# Varying a nanobody against a DUF2750 protein

The target is a DUF2750 domain-containing protein from Micrococcales.

Target sequence: MRTSAAHAAAFYRDALALGSVWGVADSGGLPTVTPVDGTPAMPFWSTRGRAARVLAAASTFAGFEPVESPLGEWRTRWLPGLAGDGIHVGLNWSGPHAQGYDLPPADVERNLAAREAVTRGN

Starting nanobody, numbered sequentially along the chain: EVQLVESGGGLVQPGRSLTLSCAASGFTISGKIMGWYRQAPGKQRELVAAINDVRAYEADSVKGRFTISRDNAKNSIYLQMNSLRPEDTALYYCARDDNYYGKPEVVWGQGTQVTVSS

Computed backbone of the complex, before any changes:
Amino acid sequence: MRTSAAHAAAFYRDALALGSVWGVADSGGLPTVTPVDGTPAMPFWSTRGRAARVLAAASTFAGFEPVESPLGEWRTRWLPGLAGDGIHVGLNWSGPHAQGYDLPPADVERNLAAREAVTRGN
Amino acid sequence: EVQLVESGGGLVQPGRSLTLSCAASGFTISGKIMGWYRQAPGKQRELVAAINDVRAYEADSVKGRFTISRDNAKNSIYLQMNSLRPEDTALYYCARDDNYYGKPEVVWGQGTQVTVSS
Repeated sequence: MRTSAAHAAAFYRDALALGSVWGVADSGGLPTVTPVDGTPAMPFWSTRGRAARVLAAASTFAGFEPVESPLGEWRTRWLPGLAGDGIHVGLNWSGPHAQGYDLPPADVERNLAAREAVTRGN
Repeated sequence: EVQLVESGGGLVQPGRSLTLSCAASGFTISGKIMGWYRQAPGKQRELVAAINDVRAYEADSVKGRFTISRDNAKNSIYLQMNSLRPEDTALYYCARDDNYYGKPEVVWGQGTQVTVSS
């Protein structure tokens, strides 16, 4: 079983390679989850399969369906909006308790840009 | 009072270009998420392009043909529309996206009509 850090690293790799980011939504929109003594986070997944697996395993998301956003739109609209509201990005949360690594949107953008620069430099 | 005023629409032949402009007043576009949307008759309004302080995005349907840009000194955003096609015919809206993440609050302009026809 991979660690939360490995799941977070896979997020950047897969999102850039596939061009999409996946959330989950119901009639009320996309969820935020606030850990004890933590900052609210909205979970996102780098693949539909990762999102679907968590929906099947975690009762917290009963009734939610996967939703796709193009990566470019997500970076331009979603990340700044979450930053404005003080909401962190949950990166490839996994398991029956839907746990994982959370980062400020600015850090997520910085990590995406850094990986893009390495790929182009190759 | 917040206003967004679009201009630059018109009737053009396929393959031609237009530049849309949107002047903002009542707020500064710096630090905001701004965008262009369009709505063709009988269709839902769709995002065409978006821009913030550091990044621009153009939808796949217009990528390579349309370019969003901004000029903070003029408090304006633009949409350069090249290689226009009949399916680009729509009412084009300038917008400010407030706190977008599932429940967007959007400030809209009045729209400017673009018609692409022989």

Every structure and binding change here is a computer prediction, not a measurement.

Step 1. With the starting nanobody as the reference, R55D reverses a charge in its CDR2 loop. Arg55 lies against the target's Arg75 and Thr76 and forms a salt bridge with its Glu109, at the price of sitting near Arg75's positive charge. There is reason to expect that R55D makes binding much weaker. The variant has no reliable predicted pose, so its contacts are unknown. Aspartate might suit Arg75, but it is much shorter than arginine and would probably repel Glu109. The reference stays.

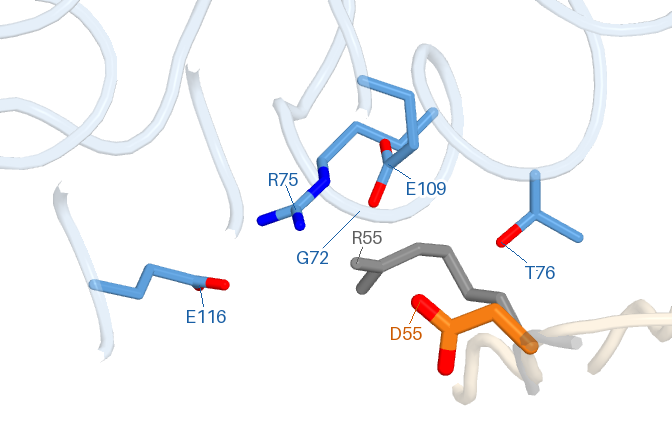
R55D near target Arg75, Thr76 and Glu109, with the old side chain in gray, the new one in orange and target residues in blue. Dashes in these pictures mark polar contacts in a single prediction; the discussion ignores those that don't recur across predictions.

Step 2. N52L and R55S in CDR2 come together with K103N in CDR3. The binder's Asn52 hydrogen-bonds to the backbone of target Thr76, Arg55 pairs with target Glu109, and Lys103 has no consistent partner. So here's the deal with this variant: it is predicted to bind far worse, and it is dropped. No dependable complex emerges. Leucine has no side-chain group for the hydrogen bond and serine cannot form the salt bridge, so either could be responsible, but the three mutations cannot be separated here.

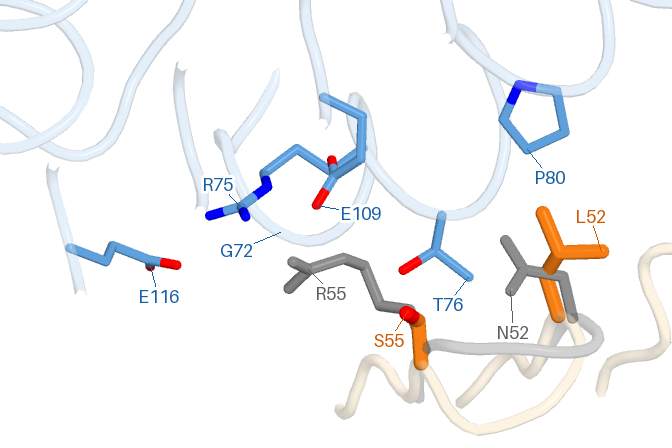
R55S and N52L, laid onto the reference's pose, near target Arg75, Thr76, Pro80 and Glu109.

Step 3. R55G joins two CDR3 mutations, Y101R and G102N. Arg55 supplies the salt bridge to target Glu109. Tyr101 rests against the target's Met42, Trp78, Gly81, Leu82, Asp85 and Ile87 and hydrogen-bonds to Asp85, while Gly102 just grazes Trp78. Now, when it comes to this trio, predicted binding gets worse, and the reference holds. The binder's placement is uncertain. Removing the side chain at 55 or bringing a charge to a largely hydrophobic patch could each plausibly hurt.

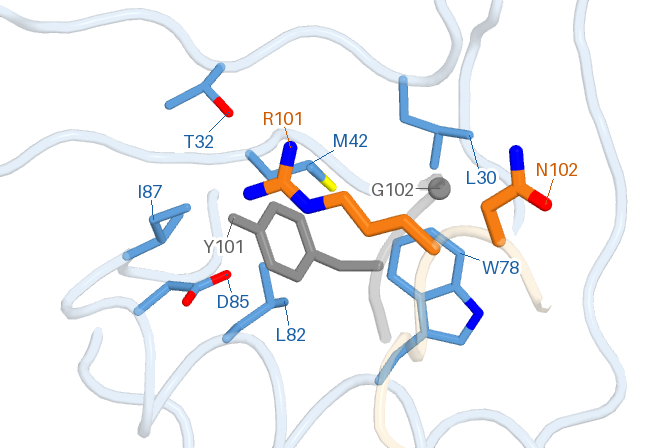
Y101R and G102N, with target residues including Met42, Trp78, Leu82, Asp85 and Ile87.

Step 4. N99L replaces a polar CDR3 residue that only brushes the target's Gly81 and Asp85. As far as predicted binding goes, N99L is beneficial, and the variant becomes the reference. Leu99 settles against target Trp78, Gly81 and Leu82. Glycine leaves room on the face of a helix, and leucine probably fills it while meeting the hydrophobic neighbors. The rest of the loop adjusts: Pro104 now contacts target Trp78, and Tyr101 gains a backbone hydrogen bond to target Asp85. Meanwhile, Tyr100 leaves the target's Arg77 and Trp78, and Tyr101 leaves its Met42.

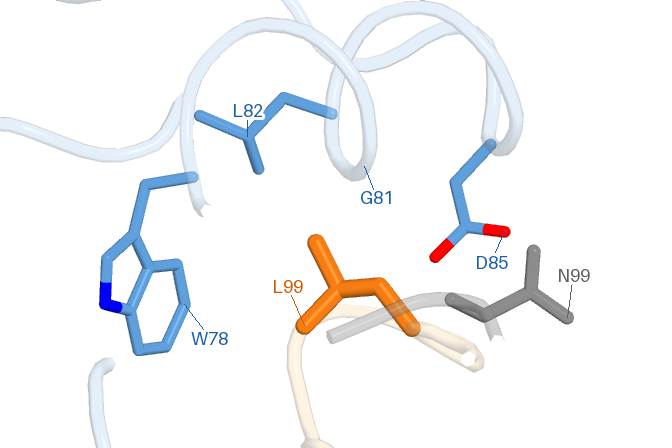
N99L with target Trp78, Gly81, Leu82 and Asp85.

Step 5. I33L moves the branch point of a CDR1 side chain that sits against target Arg77 and Pro80. The way I read the prediction, I33L is a large loss for binding, so Ile33 stays. There is no trustworthy pose to show why. The two residues are equal in size and similarly hydrophobic, which suggests that this spot is sensitive to shape.

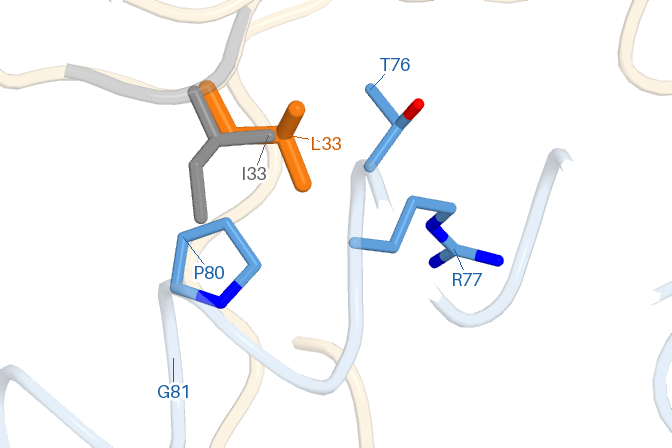
I33L beside target Thr76, Arg77, Pro80 and Gly81.

Step 6. R55N puts a short, neutral amide in place of the arginine that spans target Arg75, Thr76 and Glu109. The modelled interface after R55N is plausibly less stable, and the mutation is left behind. Asn55 makes only glancing contact with those three residues. Relief from the like charge of Arg75 apparently does not repay the lost packing and salt bridge.

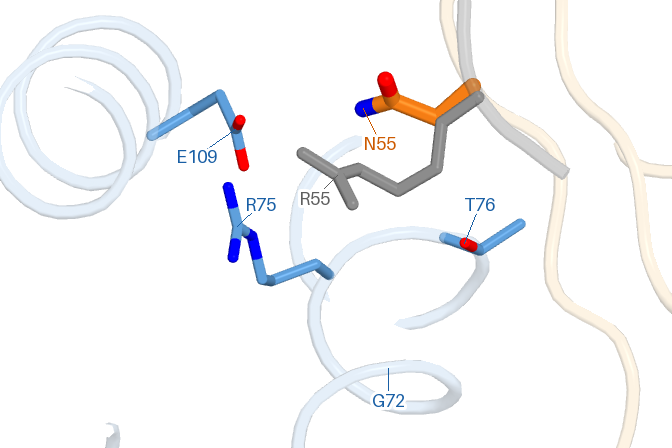
R55N with target Gly72, Arg75, Thr76 and Glu109.

Step 7. R55D returns, now on the reference carrying Leu99, where Arg55 still meets target Arg75, Thr76 and Glu109. There is reason to expect that it makes binding much weaker here too, and Arg55 is retained. Again, no reliable pose is found. The added CDR3 packing seems unable to offset a short, acidic residue facing Glu109.

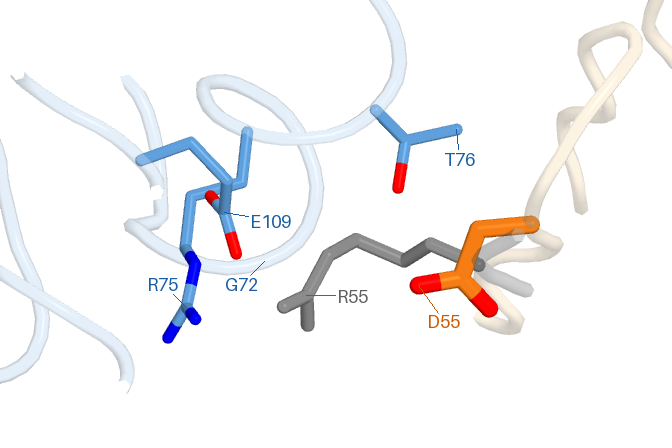
R55D near target Gly72, Arg75, Thr76 and Glu109.

Step 8. Y57M exchanges an aromatic CDR2 residue for a flexible one. Tyr57 lies across the target's Pro70, Gly72, Glu73 and Thr76, where a strand gives way to a helix. So here's the deal with Y57M: it is computed to bind far worse, and it is set aside. The new contacts cannot be read with confidence. A flat, rigid ring may cover the surface around Gly72 in a way that slender methionine cannot.

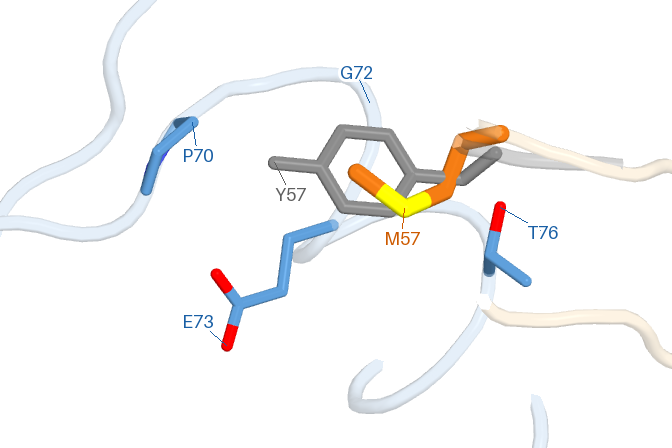
Y57M with target Pro70, Gly72, Glu73 and Thr76.

Step 9. A50L and N52G in CDR2 are combined with G102A in CDR3. Ala50 touches target Arg77, Asn52 bonds to the backbone of target Thr76, and Gly102 now makes a backbone hydrogen bond to target Asp85. When it comes to this combination, predicted binding gets much worse, leaving the reference unchanged. The complex has no well-defined arrangement. Leucine could crowd Arg77, glycine cannot replace the amide at 52, and alanine could restrict the CDR3 loop, but none is tested alone.

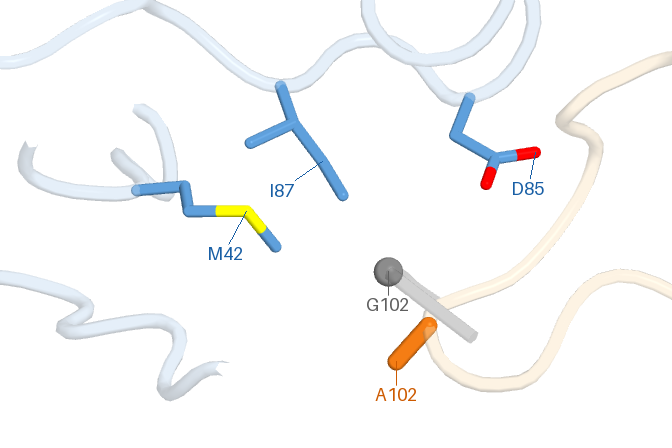
G102A, laid onto the reference's pose, near target Met42, Asp85 and Ile87.

Step 10. R55G, this time by itself, removes the side chain that reaches target Arg75, Thr76 and Glu109. As far as modelled binding goes, R55G is highly detrimental and is not kept. No convincing pose remains. As with aspartate and asparagine, lack of reach is a likely problem, and glycine may also loosen CDR2.

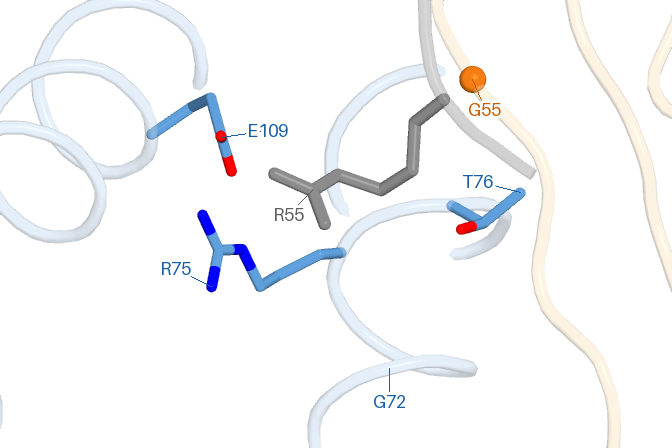
R55G beside target Gly72, Arg75, Thr76 and Glu109.

Step 11. Y101N trades a large CDR3 ring for a small amide. In the current reference, Tyr101 engages target Asp85 through a backbone hydrogen bond. The way I see it, Y101N is a predicted gain for binding, and it joins N99L in the reference. Asn101 keeps that bond, which needs no particular side chain, and Leu99 extends its packing to Asp85. With Leu99 covering the hydrophobic patch, the ring may have become surplus bulk, and a smaller residue may let the loop sit closer.

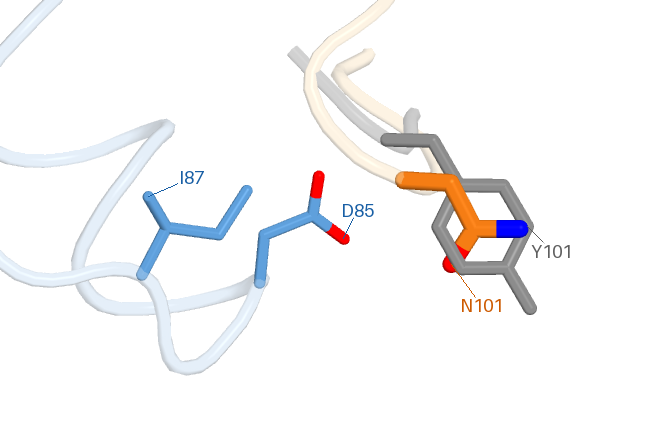
Y101N with target Asp85 and Ile87.

Step 12. N52S shortens the CDR2 residue that hydrogen-bonds to the backbone of target Thr76, while keeping it polar. The computed interface after N52S is plausibly far less stable, so Asn52 stays. Ser52 only skims target Thr76 and Pro80, and the bond is gone. Other binder contacts go too: Tyr57 loses target Pro70, and both Leu99 and Asn101 lose target Asp85. Serine is probably too short for a bond that helps position the whole nanobody.

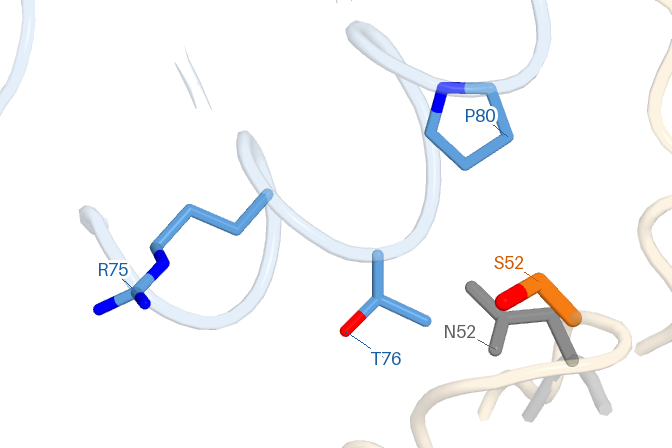
N52S near target Arg75, Thr76 and Pro80.

Step 13. V54G in CDR2 comes with P104W and V106N in CDR3. Pro104 rests on target Trp78, while neither valine has a lasting target contact. There is reason to expect that these mutations make binding much stronger, and all three enter the reference. Trp104 lies against both Arg77 and Trp78 of the target, whereas Gly54 and Asn106 make no consistent contact. A broad indole ring suits both an arginine and another aromatic, which makes it an attractive explanation. Still, the gain belongs to the set, since the other two could alter loop shape.

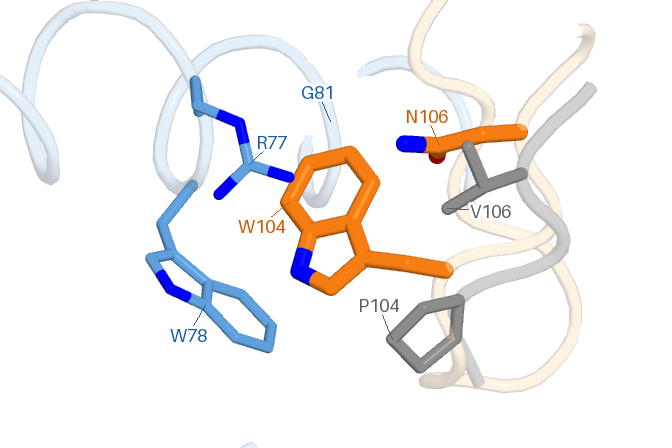
P104W and V106N with target Arg77, Trp78 and Gly81.

Step 14. R55Y substitutes a neutral aromatic for the arginine that touches target Arg75 and Thr76 and pairs with Glu109. So here's the deal with R55Y: it is predicted to bind about the same, and the reference keeps Arg55. Tyr55 lies against Arg75 and Glu109 and hydrogen-bonds to both. Positive charge therefore looks optional. What tyrosine shares with arginine, and what the shorter replacements lack, is the length to pack here and deliver a hydrogen-bond donor to Glu109.

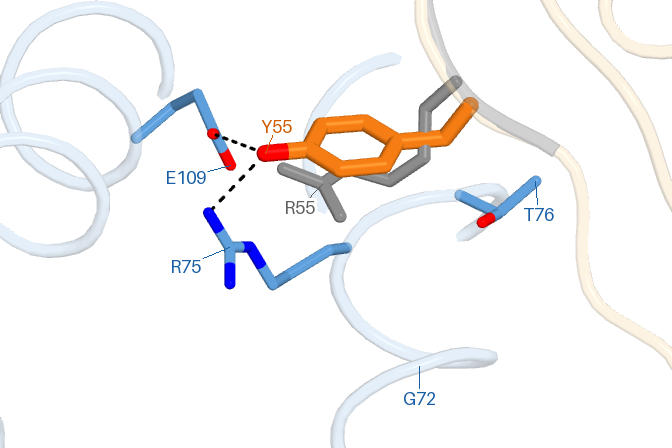
R55Y with target Gly72, Arg75, Thr76 and Glu109.

Step 15. R55W, L99I and W104R alter three contact points at once. Arg55 bridges to target Glu109, Leu99 covers target Trp78, Gly81, Leu82 and Asp85, and Trp104 meets target Arg77 and Trp78. Now, when it comes to this set, expected binding gets far worse, and none of it carries forward. Without a reliable pose, the cause stays open. Arg104 could repel the target's Arg77, isoleucine could fit poorly where leucine sat, and tryptophan may not reproduce the polar bonds of arginine or tyrosine.

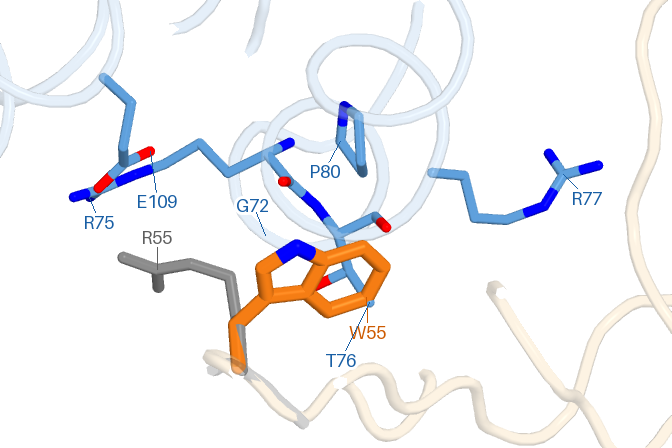
R55W, laid onto the reference's pose, with target residues including Arg75, Thr76 and Glu109.

Step 16. N52F and A56H in CDR2 and G102W in CDR3 all add rings. Asn52 bonds to the backbone of target Thr76, Ala56 grazes that same residue, and Gly102 has its backbone bond to target Asp85. As far as predicted binding goes, the combination is detrimental, and the reference stands. Phe52 trades the hydrogen bond for contact with target Pro80, and His56 still hardly meets Thr76. Trp102 keeps the backbone bond and adds packing against target Thr32 and Ile87. The extra hydrophobic contact may not cover the loss at 52, which would agree with N52S, though the individual effects are unresolved.

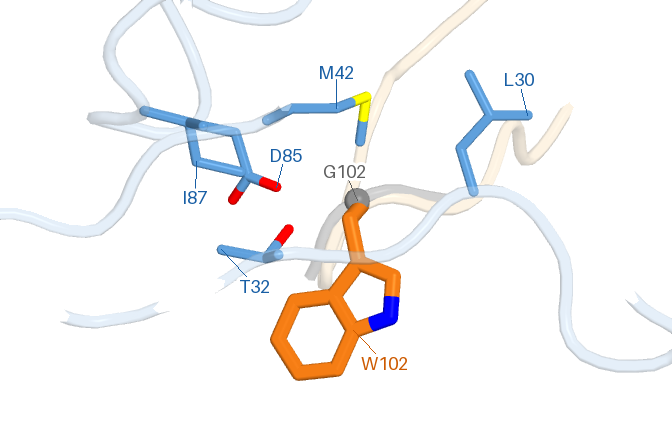
G102W near target Leu30, Thr32, Met42, Asp85 and Ile87.

Step 17. L99R brings a positive charge to the CDR3 position lying against target Trp78, Gly81, Leu82 and Asp85. The way I see it, L99R is a loss for predicted binding, and Leu99 stays. Arg99 still touches Trp78 and forms a salt bridge with Asp85, but gives up Gly81 and Leu82. The binder's Asn101 and Gly102 both lose their backbone bonds to Asp85, and Gly102 bonds instead to the backbone of target Leu30. Lys103 shifts its hydrogen bond from the backbone of target Gly28 to that of Ser27, while resting against Gly28. The salt bridge seems a poor trade for leucine's snug fit and the loop arrangement that goes with it.

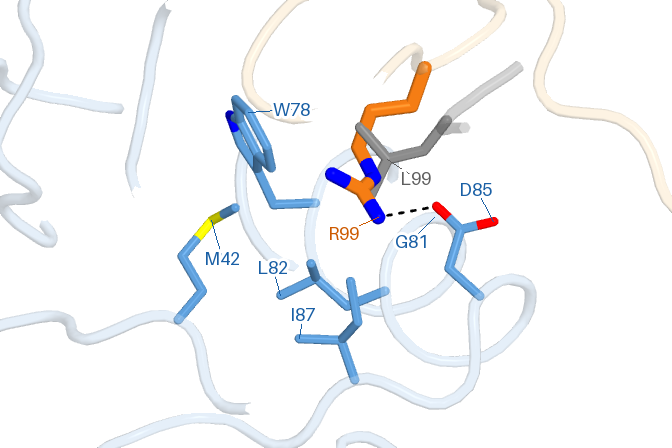
L99R with target residues including Trp78, Gly81, Leu82 and Asp85.

Step 18. N52D swaps the amide that bonds to the backbone of target Thr76 for a carboxylate of nearly the same shape. The predicted interface after N52D is plausibly much less stable, and the variant is dropped. It has no dependable pose, but chemistry offers a likely reason. Asparagine can donate a hydrogen bond to a backbone carbonyl, whereas charged aspartate cannot and is also costly to bury.

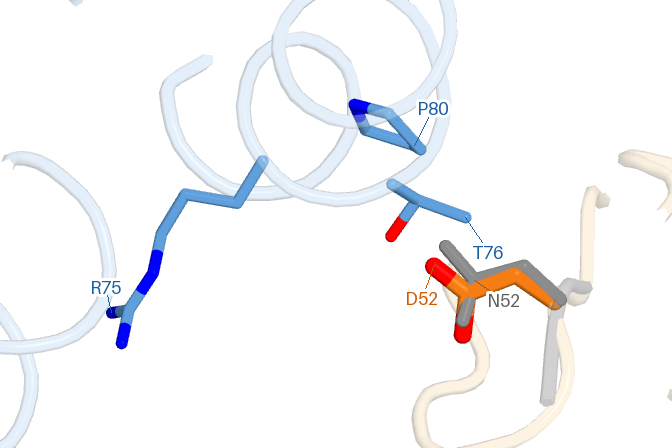
N52D, laid onto the reference's pose, near target Arg75, Thr76 and Pro80.

Step 19. D97L, W104F and N106P all fall in CDR3. Asp97 forms a salt bridge with target Arg77, Trp104 lies against target Arg77 and Trp78, and Asn106 has no regular partner. So here's the deal with this variant: it is modelled to bind far worse, and the reference is unchanged. Its position on the target is unclear. Taking away Arg77's countercharge is a natural suspect, although the smaller ring at 104 or proline's constraint on the backbone could also contribute.

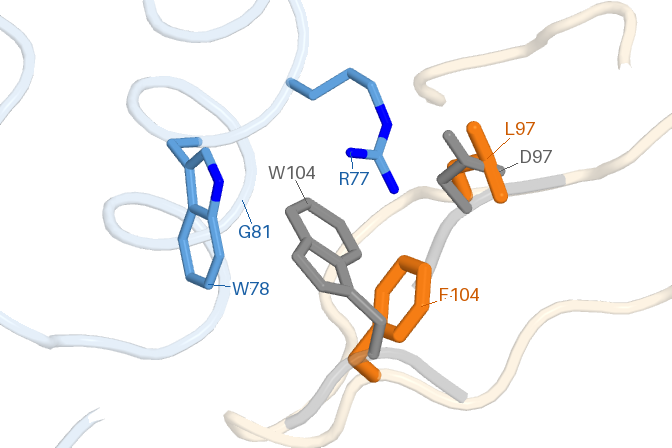
W104F and D97L, laid onto the reference's pose, near target Arg77, Trp78 and Gly81.

The best design of the series is the reference from step 13, carrying V54G, N99L, Y101N, P104W and V106N. It is predicted to bind far better than the starting nanobody, and its interface is modelled with confidence.

Final sequence: EVQLVESGGGLVQPGRSLTLSCAASGFTISGKIMGWYRQAPGKQRELVAAINDGRAYEADSVKGRFTISRDNAKNSIYLQMNSLRPEDTALYYCARDDLYNGKWENVWGQGTQVTVSS

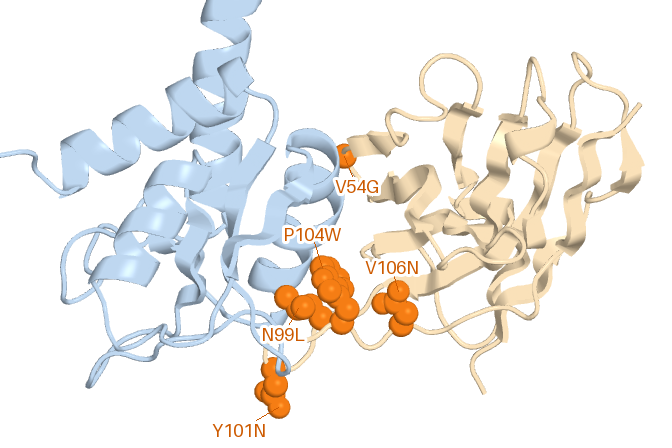
The whole final complex, with the target in pale blue, the binder in pale orange and the side chains that differ from the start as orange spheres.

What does this target want from a binder? The predictions favor a close fit along its helical stretch from Gly72 to Asp85, centered on Arg77. The binder surrounds that arginine with a salt bridge from Asp97, a hydrogen bond from framework Tyr37, and packing from Ile33, framework Leu47, Ala50 and Trp104. Isoleucine is strongly preferred over leucine at 33. A small residue at 50, an acid at 97 and a large aromatic at 104 also look favorable, though that evidence comes only from combined mutations.

In CDR2, the predictions favor asparagine at 52 to bond with the target's backbone, and a tyrosine ring at 57 to cover the start of the helix. Position 55 does best with a long side chain that can bond to target Glu109, either arginine or tyrosine. In CDR3, they favor leucine at 99 against target Trp78, Gly81 and Leu82, accompanied by the smaller asparagine at 101 and backbone bonds from 101 and 102 to target Asp85.

The changes to avoid, by these predictions, are short or acidic residues at 55, methionine in place of the ring at 57, arginine at 99, and even mild-looking swaps such as I33L, N52S and N52D.